# A nanobody against acylphosphatase, residue by residue

Our target is an acylphosphatase from Nevskiaceae, and the sequence we use may be just one domain of the protein.

Target sequence: MSKSYRFVVTGRVQGVFFRRATQQRALQAGLDGWVRNRTDGAVEGRVCAADAAALDAFRTWLLRGPDRAQVQALQWEDCEDHLEPGFEVRG

The site spans a helix carrying the target's R59, T60, L63 and R64, a loop from G65 to Q70, and a strand from V71 to E77. Target R12 joins in from another loop.

The binder is a nanobody, a single antibody domain with three variable loops, CDR1 to CDR3. It starts as: EVQLVESGGGLVQPGGSLRLSCAASGFTFSSNVMSWVRQAPGKGLEWVATIYPDGSTTDYVDSVKGRFTISRDNAKKSLYLQMNSLRAEDTAVYYCAAFVESYVGGLIIKMYRGQGTLVTVSS

Predicted complex (target, then binder):
């Protein structure tokens, strides 16, 4: 049974390769979803998998991000989104 | 209120070692992800290492792998960074960071950091 989550990451998270690092991490872990930059400076997305441990590891990775990121906060909430297979960068 | 107090910084020659400590209070230390971040003179903050609540799951920035070891003592509410084979480029103010969870309307995880401890690596 798959679970879907919405996430929002704030801090110094744009212009530091966050979205591409997120996509790479998600694909390596077999997660579906997407990630994009928001106009307010945050990075947001959706993630889905049947493997709860993989979702937990992904959430914890978001706190670190890529080496140049400075994450200040993470929102992580259940959602009902139906996500296509694969993990994409949407903007 | 969350308090994080770093100590153990100082002046050391290249190739030397230092052990940093961080005393934590005001939150449930044993359940939180902890990190070290640093700021070199004139530069932005750089993530250095992270340790998970279990005390055994760790991750490091590539430039310190094999030289630095992050550890924690949940009973003492303390975080440590053992720094070996120090290099001039490790010179920075080092900060202890806690990622503290809040369940108001949903899960929000926010980073807190202390005032830092200066490490200077110089001949």
């Amino acid at each position: 049974m798959s679970k879907s989550y919405r996430f929002v990451v704030t801090g110094r998270v744009q212009g530091v390769f966050f979205r591409r690092a997120t996509q790479q991490r998600a694909l390596q872990a077999g997660l579906d979803g997407w990630v994009r930059n928001r106009t307010d400076g945050a990075v947001e997305g959706r993630v889905c998998a049947a493997d709860a441990a993989a979702l937990d590891a992904f959430r914890t990775w978001l706190l670190r991000g890529p080496d140049r990121a400075q994450v200040q906060a993470l929102q992580w909430e259940d959602c009902e989104d139906h996500l296509e297979p694969g993990f994409e960068v949407r903007g | 209120e969350v308090q994080l107090v770093e100590s153990g910084g100082g002046l050391v020659q290249p190739g030397g070692s230092l052990r940093l400590s961080c005393a934590a209070s005001g939150f449930t230390f044993s359940s939180n992800v902890m990190s070290w971040v640093r700021q070199a003179p004139g530069k932005g903050l750089e993530w250095v290492a992270t340790i998970y609540p279990d005390g055994s799951t760790t991750d490091y920035v590539d430039s310190v792998k094999g030289r630095f070891t992050i550890s924690r003592d949940n009973a003492k509410k303390s975080l440590y960074l053992q720094m070996n084979s120090l290099r001039a480029e490790d010179t920075a103010v080092y900060y202890c960071a806690a990622f503290v969870e809040s369940y108001v309307g949903g899960l929000i995880i926010k980073m807190y950091r202390g005032q830092g401890t200066l490490v200077t690596v110089s001949s």

Numbering is sequential along each chain and follows no antibody scheme. All the structures and binding outcomes we discuss come from computation, and none from measurement. We compare each variant with the reference, the best design so far, which at first is the starting sequence.

## CDR3 along the target's strand

We begin with I109→D in the binder's CDR3, which scores below the reference. The isoleucine rests against target L63 and L74, and its backbone hydrogen-bonds to that of L74. With aspartate, the binder cannot be placed reliably, so we have no new contacts to read. A likely cause is the cost of taking a charge out of water and setting it against two leucines.

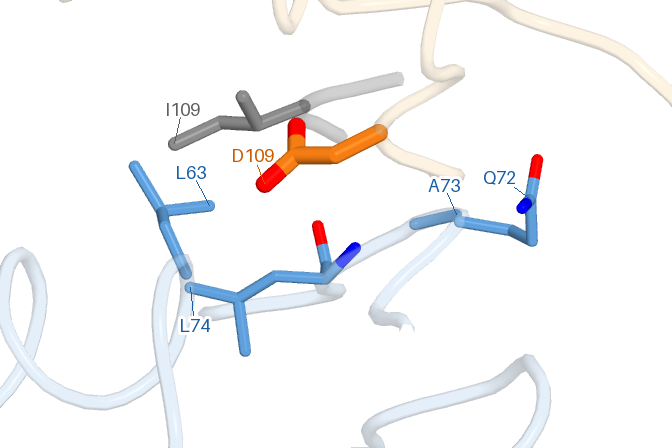
I109→D laid onto the reference pose, with the old side chain gray, the new one orange, and target L63, Q72, A73 and L74 blue. In every panel, a dashed line is a polar contact in that particular model; the text follows the consensus of the predictions, so the two can differ.

I109→S is also predicted to impair binding, and again the pose is uncertain. Serine is neutral, so charge cannot be the whole story. It is probably too small and polar to cover the target's leucines as isoleucine does.

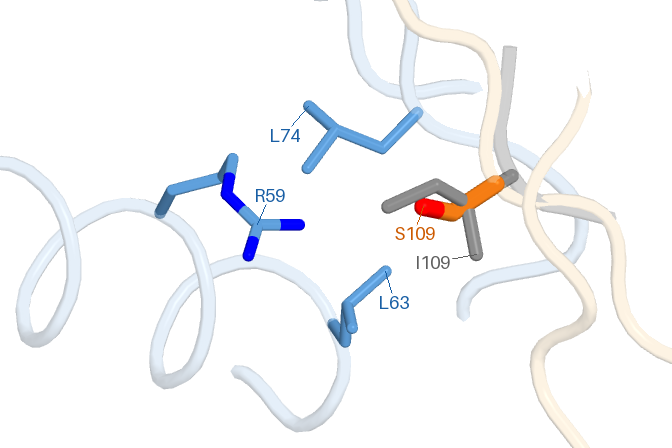
I109→S with target R59, L63 and L74.

Two residues back, we try L107→S, and predicted affinity falls. This binder leucine lies against target R59 and W76 and pairs with the W76 backbone. The variant has no dependable pose, but we can infer that serine gives up nonpolar contact with the tryptophan and the arginine's long stem.

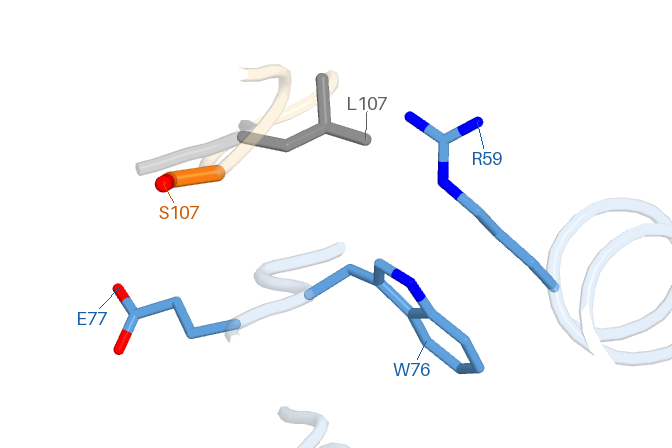
L107→S beside target R59, W76 and E77.

Between those positions, I108→P is predicted to destabilize the complex. The isoleucine only grazes target L74 and Q75, yet with proline no clear binding mode emerges. Both neighbours in the binder make backbone hydrogen bonds to the target, and proline's ring may distort the extended shape they need.

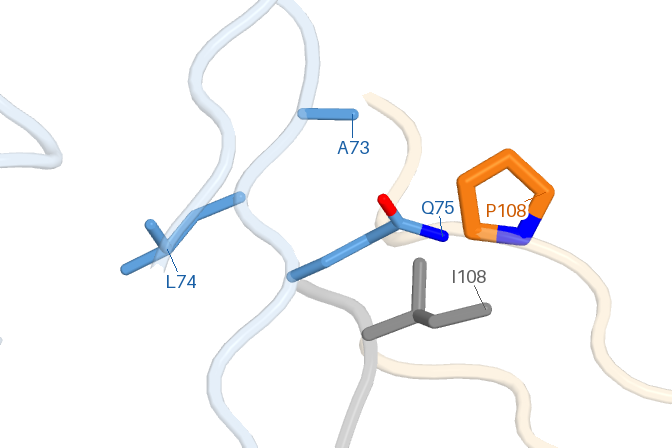
I108→P laid onto the reference pose, near target A73, L74 and Q75.

## CDR1 and CDR3 across the helix and strand

In CDR1, the replacement V33→D scores below the reference. Valine makes only glancing contact with T60 and L63 on the target's helix, and the aspartate variant finds no trustworthy placement. Even light contact may leave a carboxylate too sheltered from water.

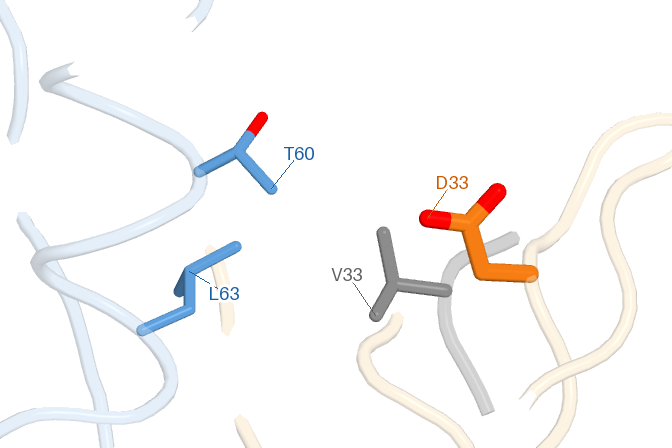
V33→D opposite target T60 and L63.

Back in CDR3, predicted affinity falls with L107→T, and the pose is unresolved. Threonine offers one more carbon than serine, but it remains short and polar. It probably cannot reproduce leucine's reach toward target R59 and W76.

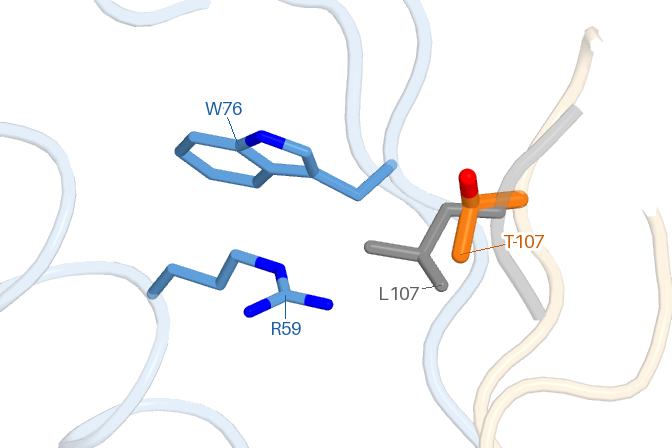
L107→T with target R59 and W76.

I109→R is predicted to impair binding. We cannot say where this variant sits, but arginine brings length and a charged tip to the place where isoleucine meets target L63 and L74. That greasy patch seems to welcome neither sign of charge.

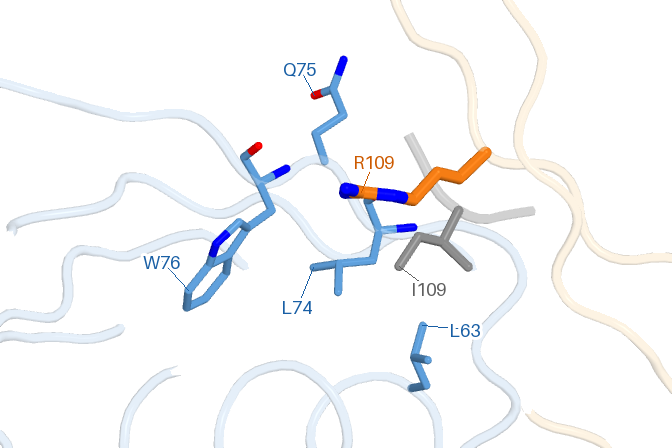
I109→R laid onto the reference pose, with target L63, L74, Q75 and W76.

What about I109→T? It too scores below the reference, with no settled pose. Threonine shares isoleucine's branching next to the backbone, a feature that suits strands, but is shorter and carries a hydroxyl. Branching alone appears insufficient against the target's two leucines.

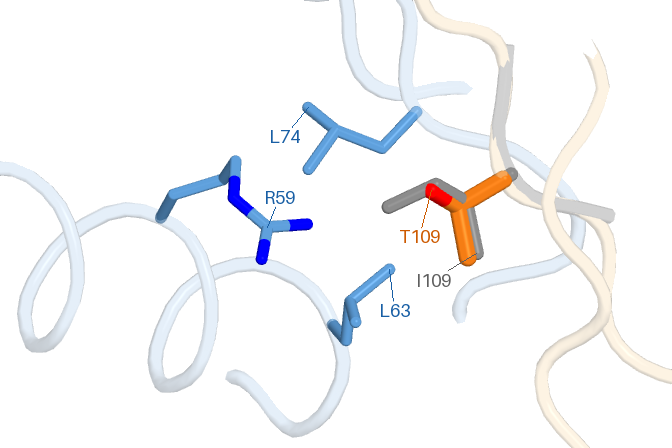
I109→T near target R59, L63 and L74.

I108→R is predicted to destabilize the complex and leaves the binder's placement in doubt. Isoleucine's faint contacts with target L74 and Q75 do not explain this, although it may help CDR3 hold its shape. Our reference is still the starting design.

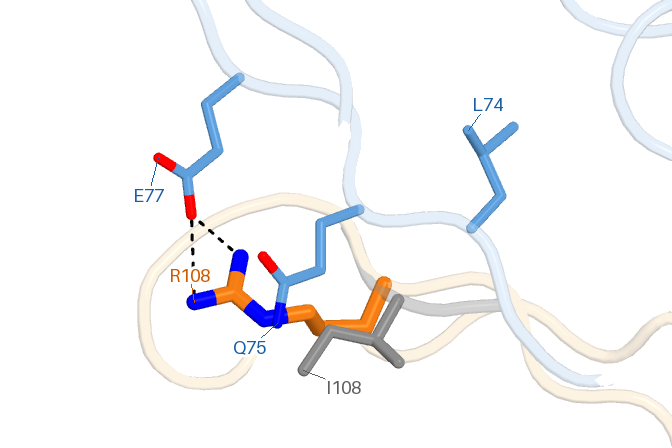
I108→R alongside target L74, Q75 and E77.

Near the base of CDR3, F99→Y scores above the reference. Both rings lean on target L63, so the contacts give no clear reason for the gain. Tyrosine keeps the aromatic surface and adds a hydroxyl, which may suit partly polar surroundings. We carry Y99 forward.

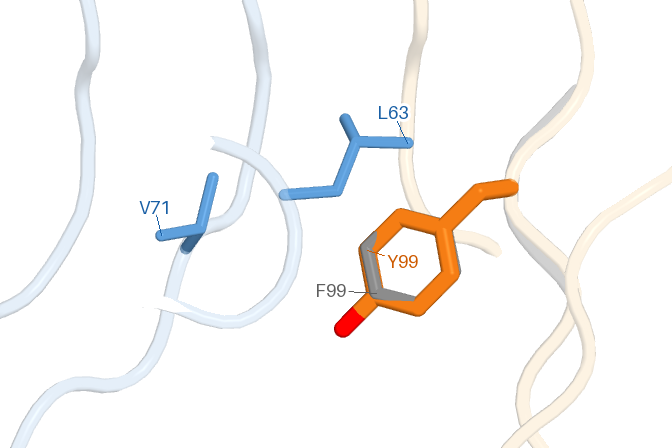
F99→Y with target L63 and V71.

On that background we make G106→I, and predicted affinity rises sharply. Glycine has no lasting contact with the target, whereas isoleucine settles against target E77, extending the interface along the strand. A branched residue may also steady a loop that glycine leaves flexible. The reference now contains Y99 and I106.

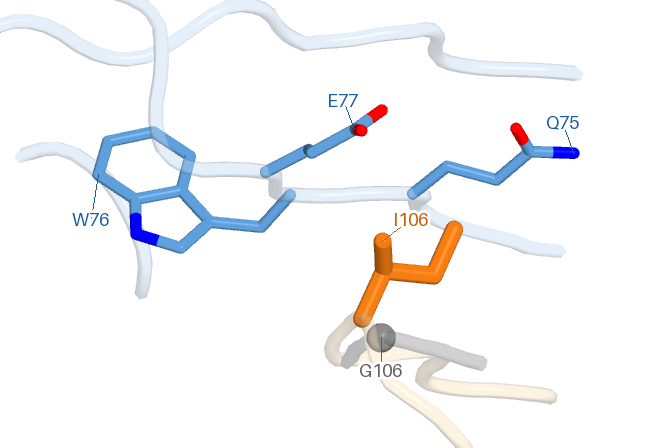
G106→I beside target Q75, W76 and E77.

## CDR2 and CDR3 over the helix and strand

In CDR2, Y52→E is predicted to impair binding. Tyrosine rests on target T60, and glutamate keeps that contact while adding a hydrogen bond to the same residue. An extra hydrogen bond need not be a net gain: here it may fail to repay the loss of a broad ring and the partial burial of a charge.

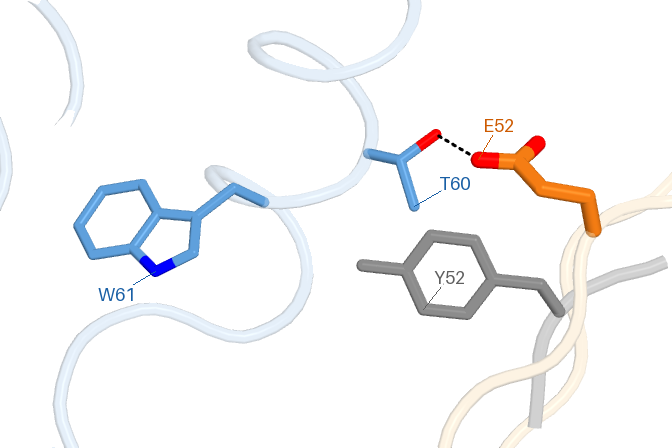
Y52→E near target T60 and W61.

L107→F, in CDR3, scores far below the reference. Like leucine, phenylalanine touches target R59 and W76 and holds the backbone bond to W76, so the contacts alone do not account for the drop. Perhaps the larger, flat ring fits only with strain.

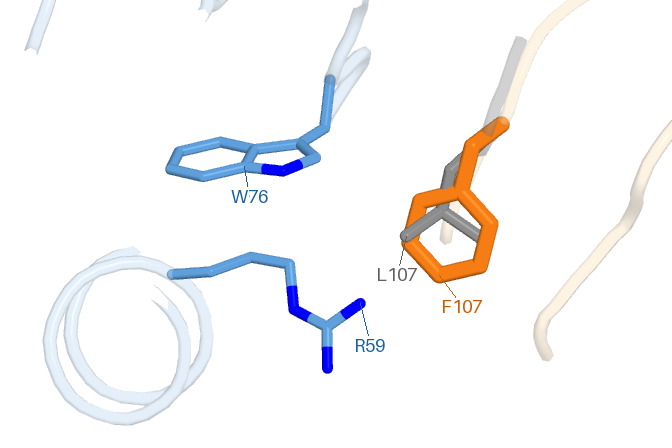
L107→F with target R59 and W76.

With I109→L, predicted affinity falls. Leucine retains the contacts with target L63 and L74, including the backbone bond. Elsewhere, binder Y99 gains contact with target V71 and hydrogen bonds to the backbones of L63 and V71, while binder V33 loses its packing against L63. Moving a single branch point seems to rearrange the neighbourhood, and the added bonds do not compensate.

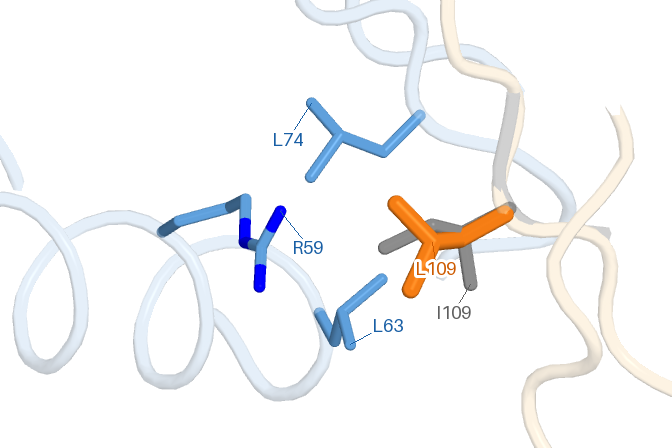
I109→L among target R59, L63 and L74.

Next door, K110→T leaves predicted binding about the same. Lysine and threonine both merely brush target Q72 and A73, which suggests that this side chain contributes little. Binder V33 again loses its packing on target L63, so that loss alone is unlikely to explain the previous result. We keep K110.

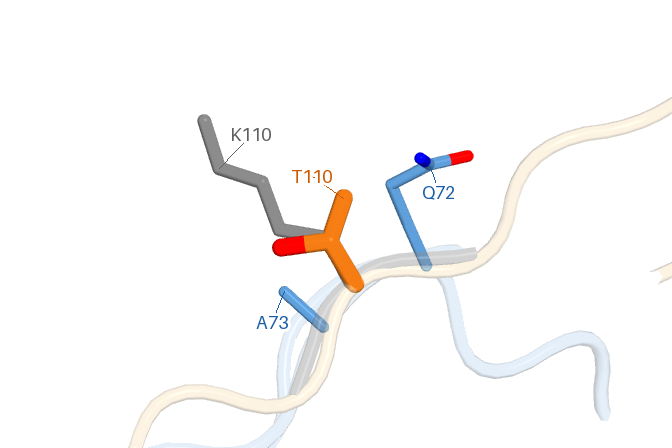
K110→T beside target Q72 and A73.

In CDR2, T50→I is predicted to stabilize the complex greatly. Threonine has no consistent partner on the target, but isoleucine lies against target R64, plausibly along its hydrocarbon stem. Hydrogen bonds also appear elsewhere: from the backbone of binder W47 to target Q70, from the backbone of binder D62 to target D67, and from binder Y99 to the backbone of target V71. The replacement may therefore seat the whole binder more snugly. I50 joins Y99 and I106 in the reference.

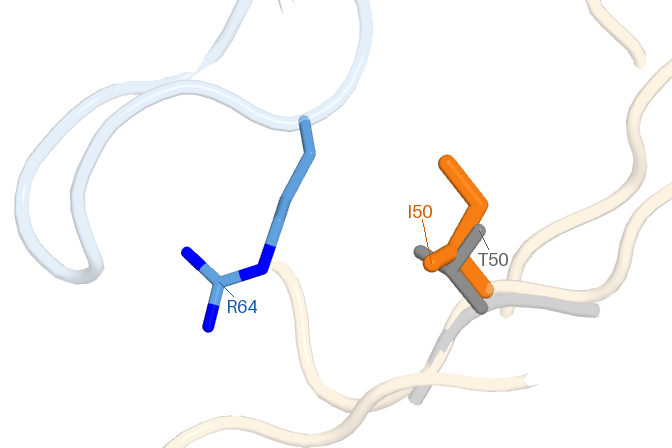
T50→I with target R64.

## CDR3 around the target's W76

L107→W scores far below this reference. Tryptophan only skims target Q75 and W76, giving up leucine's packing on R59 and W76 along with the backbone bond. Binder I106 loses its hold on target E77, while binder I108 comes to rest on target A73 and Q75. The bulky ring appears to push this stretch of CDR3 out of position.

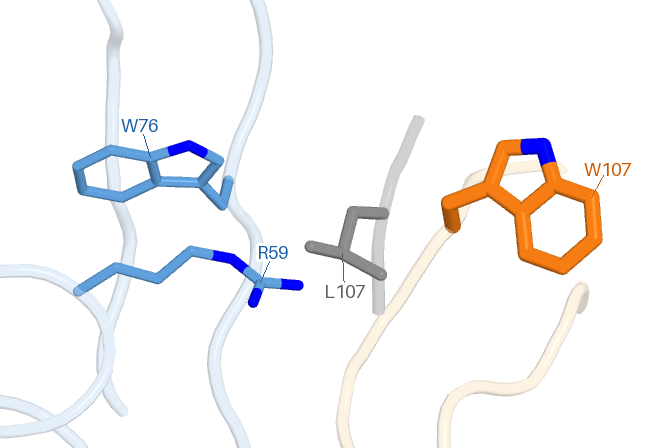
L107→W near target R59 and W76.

Predicted affinity falls with I106→T. In the current reference, isoleucine covers both Q75 and E77 of the target. Threonine keeps E77 and adds a hydrogen bond to the target's W76 backbone, but no longer packs against Q75. Broad contact seems to be worth more here than the polar bond.

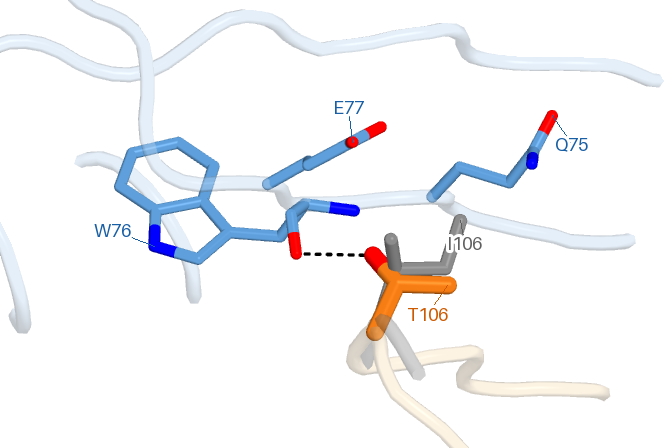
I106→T alongside target Q75, W76 and E77.

I106→Y scores about level with the reference. Tyrosine spans target Q75 and E77 just as isoleucine does, suggesting that this position accepts different shapes provided they cover both residues. I106 stays.

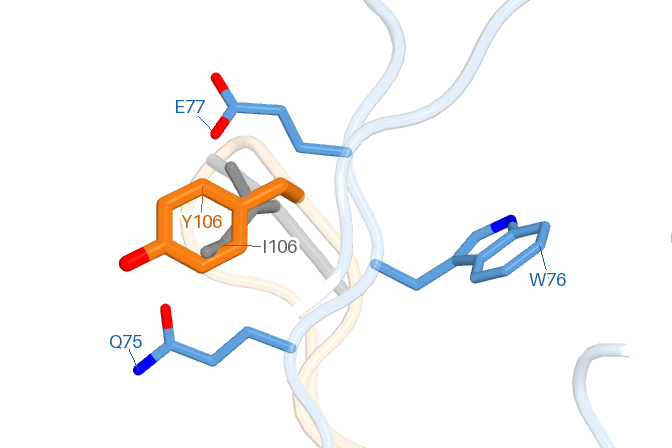
I106→Y with target Q75, W76 and E77.

## The whole interface

The best design overall combines T50→I, F99→Y and G106→I, and it scores far above the starting nanobody.

Its sequence is: EVQLVESGGGLVQPGGSLRLSCAASGFTFSSNVMSWVRQAPGKGLEWVAIIYPDGSTTDYVDSVKGRFTISRDNAKKSLYLQMNSLRAEDTAVYYCAAYVESYVGILIIKMYRGQGTLVTVSS

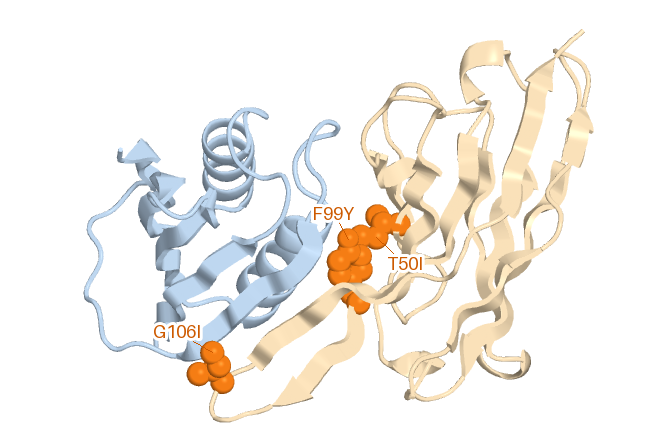
The final complex, with the target pale blue, the binder pale orange, and the side chains that differ from the start as orange spheres.

So what does this target want? The predictions favor a CDR3 that runs along its strand, with binder L107, I109 and M111 making backbone hydrogen bonds to target W76, L74 and Q72. The side-chain requirements look narrow at two of these positions. Leucine is preferred at 107 over both small polar residues and large rings, and isoleucine at 109 is preferred even over leucine. Binder position 106 is more accommodating, taking isoleucine or tyrosine across target Q75 and E77.

Over the helix, the predictions favor binder I50 against target R64, which also forms a salt bridge with binder D59. They favor tyrosines at binder positions 52 and 99, against target T60 and L63 respectively.

They argue against the charges tried at binder positions 33, 52, 108 and 109, against proline at 108 within the paired stretch, and against trading a well-fitted, largely nonpolar side chain for one extra hydrogen bond.